Designing a minibinder against an Asp/Glu/hydantoin racemase

The target, an Asp/Glu/hydantoin racemase from Hyphomicrobiales: MAKAAVEHGHRIGVLATLSTTLVPTVDLLRRQACDAGKDVAIDHELIEGAFQLLAGGDIEAHDAQIRQVLEELSQKVDVVVLAQASMARAVSGTAHRVPVLTSPVLGVENVKRRLEQR

The starting binder, 91 residues long: SKFLMKKINKEYKKLLKEYKKLQKLAKKQGLEREIEDVRVAVNMVHDNVIDVTHFSKNSNDKKAVIDFQKLVLSIIEKIIKLIKEIIKILQ

Computed backbone of the complex, before any changes:
Amino acid sequence: MAKAAVEHGHRIGVLATLSTTLVPTVDLLRRQACDAGKDVAIDHELIEGAFQLLAGGDIEAHDAQIRQVLEELSQKVDVVVLAQASMARAVSGTAHRVPVLTSPVLGVENVKRRLEQR
Amino acid sequence: SKFLMKKINKEYKKLLKEYKKLQKLAKKQGLEREIEDVRVAVNMVHDNVIDVTHFSKNSNDKKAVIDFQKLVLSIIEKIIKLIKEIIKILQ
Repeated sequence: MAKAAVEHGHRIGVLATLSTTLVPTVDLLRRQACDAGKDVAIDHELIEGAFQLLAGGDIEAHDAQIRQVLEELSQKVDVVVLAQASMARAVSGTAHRVPVLTSPVLGVENVKRRLEQR
Repeated sequence: SKFLMKKINKEYKKLLKEYKKLQKLAKKQGLEREIEDVRVAVNMVHDNVIDVTHFSKNSNDKKAVIDFQKLVLSIIEKIIKLIKEIIKILQ
């Protein structure tokens, strides 16, 4: 996902509901851009309060907030990375202006690739 | 479903076991920095398991619960496979 995100364009949006996932996701994308020799701009959004909505069972409010922020961000970037699977579920089955990707599998795929090339 | 949640928890424990093997192997070879993004991914999976657990307990939409459970399980299974491949490369 991170390598695919860097390949989609110069402006990458990152969405998270937890800072513990936002920061590592941004760091992964910066490392991928550096490895690819690309200059990218990263716009990141922490959607405060959304995790609490999900944890409290207010799924519709959580999903609506995710969709709203995604729509706004997608107008400004070439690709969006969702740091958490709950966000990917919330936007599943809807059309998006830009590719929408999730992150953890690609991070591990990238480590494998780097170690294979040694 | 209760079956899918049980499988998610089982596979998550397996993921942690494989990750622990990888950590030990990378430490012996001085590759802790090279596998840092695996640690990041494991932390993201942990958050995904917490999220799907709360959603499964609190949602009335059984189809959405199953879809989310399947997504999280798929992520865990793919990461287990990738960690095992990395271990093989380092052995």

The site is mostly helical. Target residues P104, V105, V108, V111 and L115 form a hydrophobic strip bordered by E109 and K112. The target also presents P24, L28 and R31 on another helix, and a patch around L54, A55, A85 and S86. The binder lays its second and third helices across this surface.

Every structure and outcome described here is a computational prediction, not a measurement. All mutations are in the binder, and each design is built from and compared with the running best, initially the starting binder.

1. K78V replaces a third-helix lysine that rests against target V105. Predicted binding is essentially unchanged, and the starting binder remains the running best. Valine touches the same residue, which suggests that the hydrocarbon stem of lysine already supplies what this contact needs.

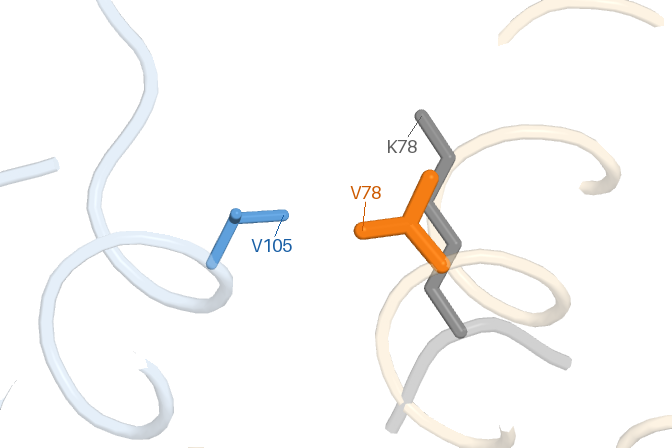
K78V beside target V105, with the old side chain in gray, the new one in orange and the target in blue. Throughout, dashed lines are the polar contacts of just the one model drawn; a bond that most other predictions lack is treated as absent in the text.

2. V40T and L82F alter a valine lying against target P24 and a leucine against target V108 and E109. The calculation has no clear preference, so neither is kept. Threonine only grazes P24, while phenylalanine adds target V105 and K112. Elsewhere, binder D51 loses its hydrogen bond to target S86. Gains and losses may cancel, or each may matter little.

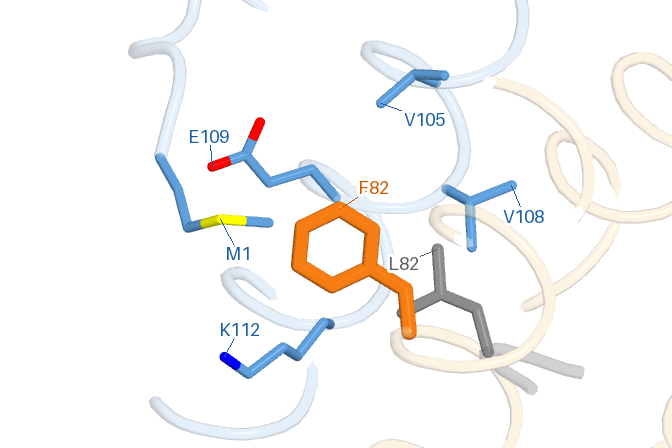
L82F with target M1, V105, V108, E109 and K112.

3. I35L changes a residue that just brushes target V111 and L115, and N58D changes one that touches target G57 and hydrogen-bonds to the backbone of target A55. The design comes out level with the running best and is set aside. Neither new side chain holds a steady contact, so the original contacts seem dispensable in this setting.

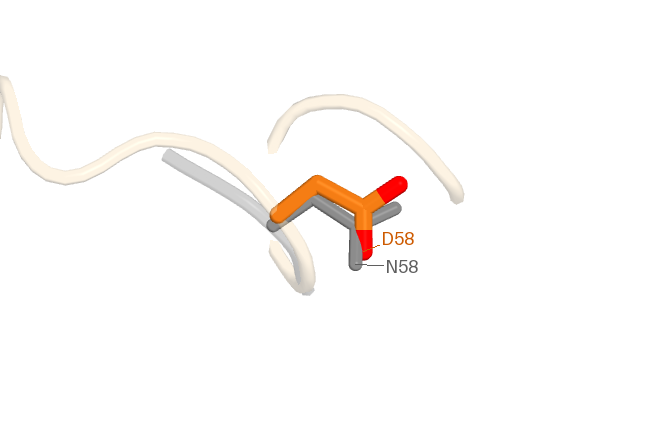
N58D, with the old binder laid onto the new pose and no target residue near enough to draw.

4. L31Y replaces a leucine against target R118, and I79V shortens an isoleucine seated on target P104, V105 and V108. Predicted binding hardly moves, and both are dropped. Tyrosine still meets R118, while valine, one carbon shorter, only skims the strip. The looser fit appears tolerable, at least alongside the tyrosine.

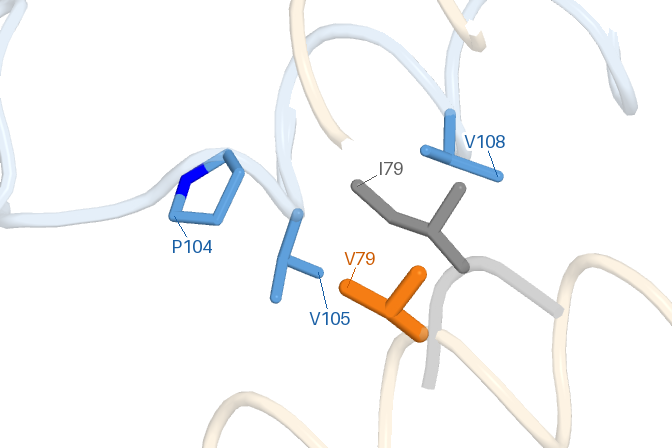
I79V with target P104, V105 and V108.

5. I75V trims a residue in faint contact with target A85, P104 and V105, while K78E reverses the charge next to V105. The result is a comparable predicted binder, and the running best stands. Valine remains at the fringe, and glutamate keeps V105 and adds target M1. Since lysine, valine and glutamate all serve, binder position 78 looks permissive.

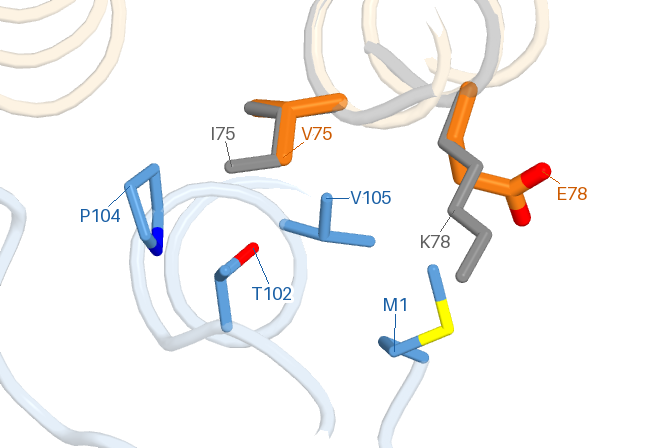
K78E and I75V with target M1, T102, P104 and V105, the old binder laid onto the new pose.

6. N48S shrinks an asparagine that touches target A85 and hydrogen-bonds to its backbone, and I89D replaces an isoleucine against target L115 and E116. The pair is strongly favored by the calculation and becomes the running best. Both new residues make only glancing contact with those partners. Elsewhere, binder E34, D37 and V38 gain contacts with target L115, G107 and V108, respectively, while binder V40 and D51 lose theirs with target P24 and S86. A smaller side chain may let the second helix settle toward the strip, but neither mutation can be credited alone.

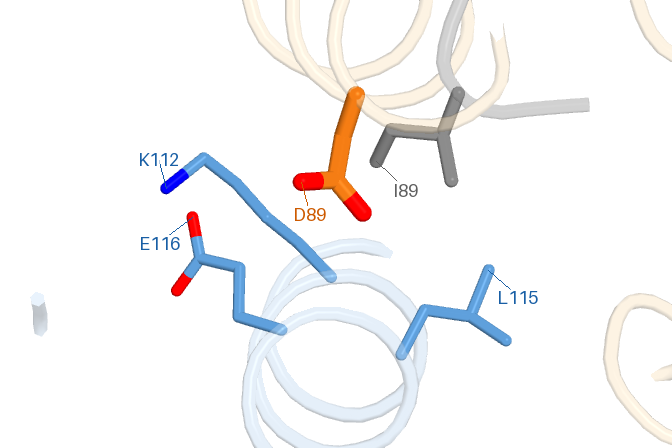
I89D with target K112, L115 and E116.

7. D37E lengthens an aspartate that contacts target L28 and G107 and forms a salt bridge with target R31. The prediction is about the same, so aspartate stays. Glutamate keeps L28 and G107 and hydrogen-bonds to target N110 and the backbone of target A2, while binder E36 takes over the salt bridge. Binder F68 and L71 lose contacts around target A85 to R89, which may offset the new bonds.

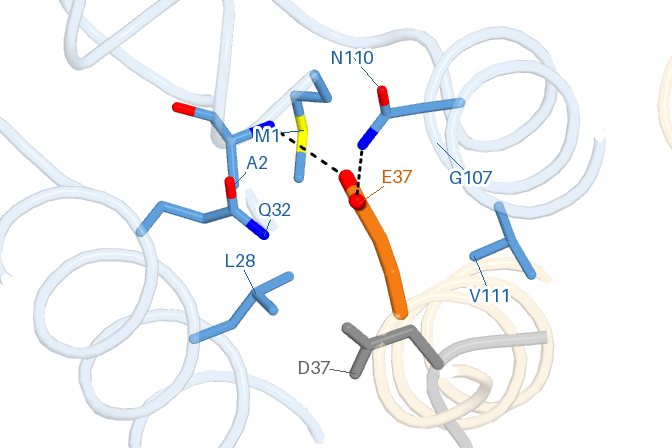
D37E among target A2, L28, G107, N110 and their neighbors.

8. H54V replaces a histidine that grazes target A55, and L82W enlarges the leucine on target V108 and E109. This is a much poorer predicted binder and is discarded. Yet both residues gain contacts: valine meets target F51, L54 and A55, and tryptophan adds target K112. Elsewhere, binder D37 cedes its salt bridge with target R31 to binder E36, and binder R33 approaches that same positive charge. A strained fit is possible, but the contacts do not clearly explain the drop or show which mutation causes it.

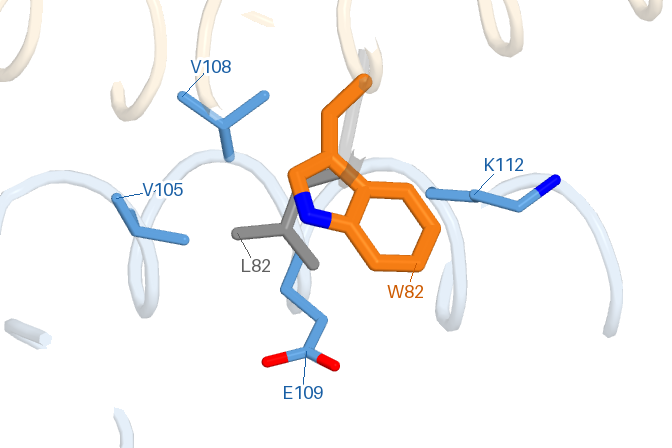
L82W with target V105, V108, E109 and K112.

9. M44Y replaces a second-helix methionine that touches target T21, S103 and P104. It is predicted to boost binding and joins the running best. Tyrosine lies against target A83, Q84, A85 and P104 and hydrogen-bonds to the backbone of target A85 and T102. This single mutation probably works because the ring fills space while the hydroxyl pairs with backbone groups in a way methionine cannot.

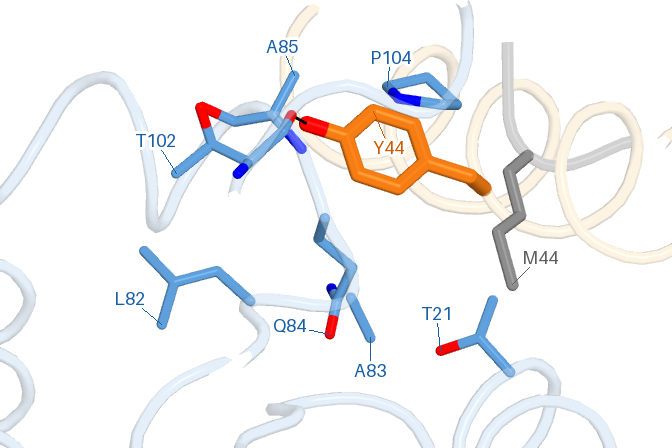
M44Y with target T21, L82, A83, Q84, A85, T102 and P104.

10. I50D puts aspartate in place of an isoleucine nestled against target L18 and F51. It is strongly disfavored by the calculation, and isoleucine is retained. Aspartate scarcely reaches either partner. The likely cost is twofold: hydrophobic packing is lost, and a charge that prefers water now faces a nonpolar patch.

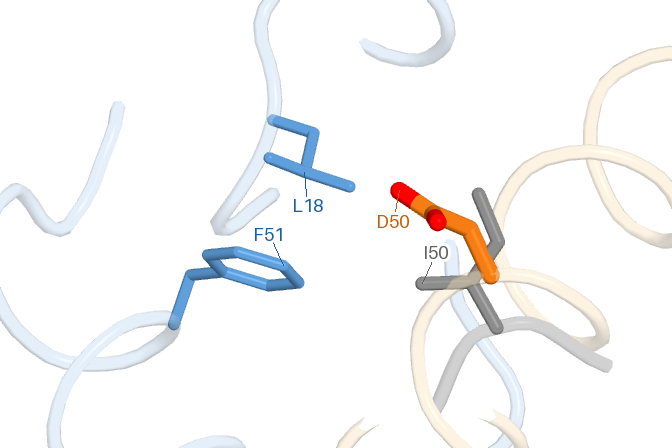
I50D with target L18 and F51.

11. D51T changes an aspartate that, in the running best, touches target L54 and S86 and hydrogen-bonds to target Q84 and S86. With it, L82E changes the leucine on target V108 and E109. The pair is predicted to diminish binding greatly and is not kept. Threonine retains only the L54 contact. Glutamate keeps the leucine's partners and forms a salt bridge with target K112, but sits near the negative E109. Lost hydrogen bonds and charge repulsion are both plausible causes, and this design cannot separate them.

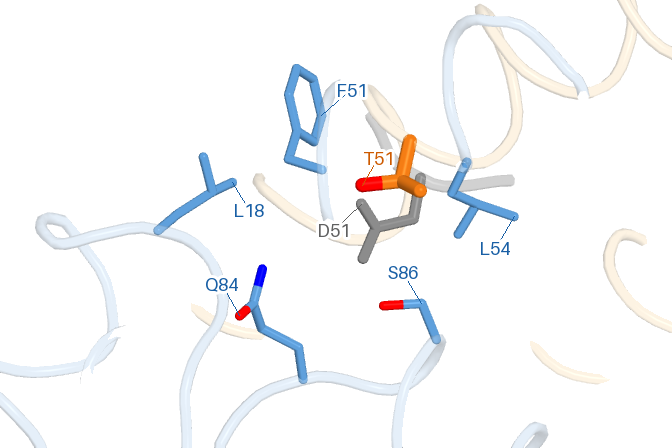
D51T with target L18, F51, L54, Q84 and S86.

12. E34D shortens a glutamate that touches target L115 and makes a backbone hydrogen bond to target R114. N43L replaces an asparagine in light contact with target T20, T21 and P24. The design is a better predicted binder, and both mutations enter the running best. Aspartate keeps the hydrogen bond but leaves L115, while leucine settles onto T21 and P24. Covering the threonine methyl and proline ring may account for the gain, though E34D could also contribute.

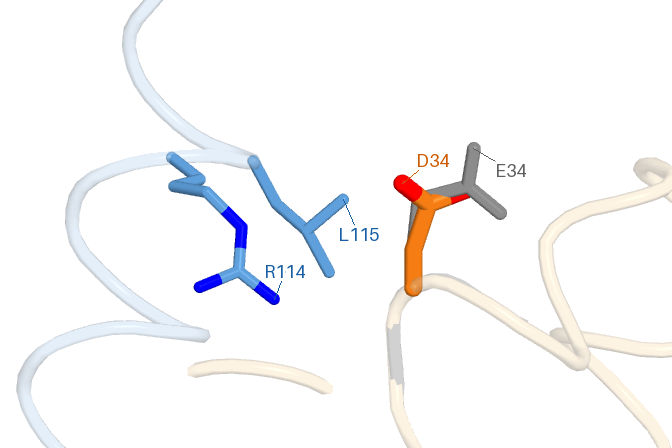
E34D with target R114 and L115.

13. D89M and L90Y alter the end of the third helix, where aspartate brushes target L115 and E116 and leucine brushes target L115 and R118. Predicted binding holds steady, and neither is carried forward. Methionine makes fuller contact with L115 and E116, while tyrosine only skims L115. Binder D34 gains a salt bridge to R118, but binder L31 loses its contacts, so the design may simply trade one set of edge interactions for another.

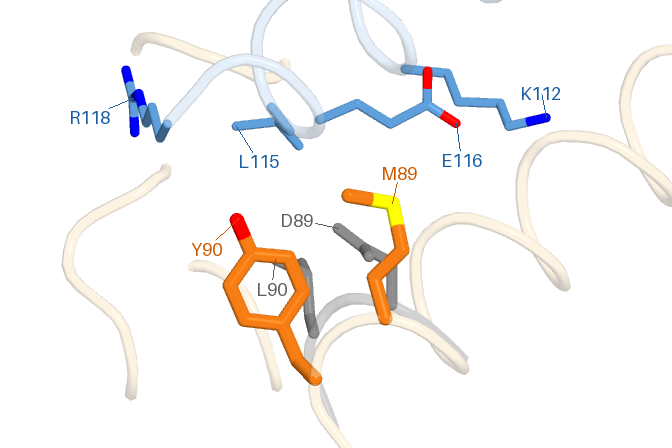
D89M and L90Y with target K112, L115, E116 and R118.

14. L43E replaces the leucine on target T21 and P24, and L90V shortens the one loosely adjoining target L115 and R118. The calculation disfavors the pair, so both leucines stay. Glutamate keeps T21 but loses P24, whereas valine makes the same faint contacts as before. This points tentatively to a preference for a nonpolar side chain at binder position 43, although that position is not changed alone here.

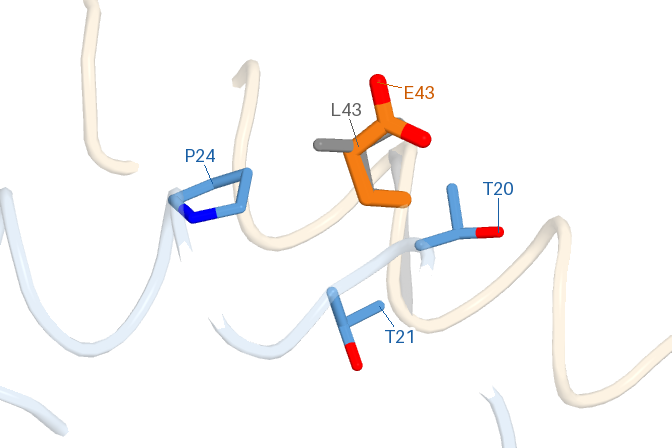
L43E with target T20, T21 and P24.

15. L31F replaces a leucine that now contacts both target L115 and R118. It is predicted to diminish binding, and the running best is unchanged. Phenylalanine keeps both partners, while binder I86 loses target V111. The ring might nudge the third helix, but tyrosine was tolerated here in design 4, in a different background, so bulk alone is an incomplete explanation.

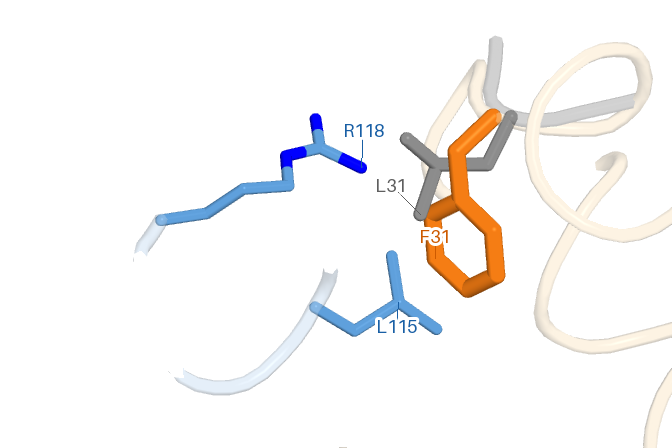
L31F with target L115 and R118.

16. D89P replaces the aspartate that lightly touches target L115 and E116. The calculation rates the two designs about equal, and aspartate remains. Proline makes no lasting target contact. It usually disrupts helices, but so near the chain end there is probably little to disrupt. The tolerance of aspartate, methionine and proline here hints that N48S mattered more in design 6, though removing isoleucine may also have helped.

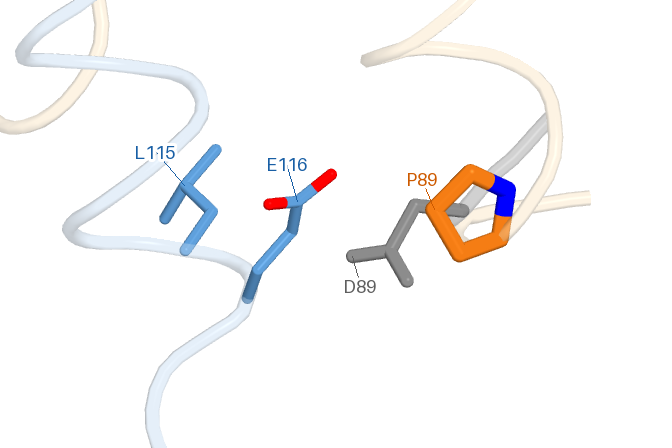
D89P with target L115 and E116.

The best design overall is design 12, which carries E34D, N43L, M44Y, N48S and I89D. It is a far better predicted binder than the start, and its interface is modelled with confidence.

Its sequence: SKFLMKKINKEYKKLLKEYKKLQKLAKKQGLERDIEDVRVAVLYVHDSVIDVTHFSKNSNDKKAVIDFQKLVLSIIEKIIKLIKEIIKDLQ

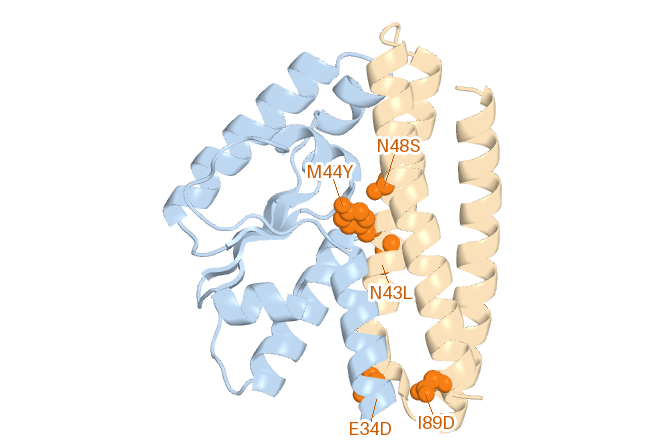
The whole final complex, with the target in pale blue, the binder in pale orange and the side chains that differ from the start as orange spheres.

The predictions favor a second helix that matches the target's mix of nonpolar patches and hydrogen-bonding groups. The clearest evidence is for binder Y44, whose ring and hydroxyl engage target A83 to A85, T102 and P104, and for hydrophobic binder I50 against target L18 and F51. Paired mutations give less certain support to nonpolar binder L43 over target T21 and P24, small binder S48, which in the final model hydrogen-bonds to the backbone of target A85, and binder D51 as a hydrogen-bond acceptor for target Q84 and S86.

Along the target's hydrophobic strip, the favored design keeps aliphatic side chains at binder V38, I79, L82 and I86, flanked by salt bridges from binder D37 and E85 to target R114 and K112. Binder positions 78 and 89 accept varied chemistry. The predictions argue against aspartate at binder position 50 and phenylalanine at 31, and against the pairs H54V with L82W, D51T with L82E, and L43E with L90V. Extra contacts alone do not reliably improve predicted binding, so each side chain is best matched in size and polarity to the surface it faces.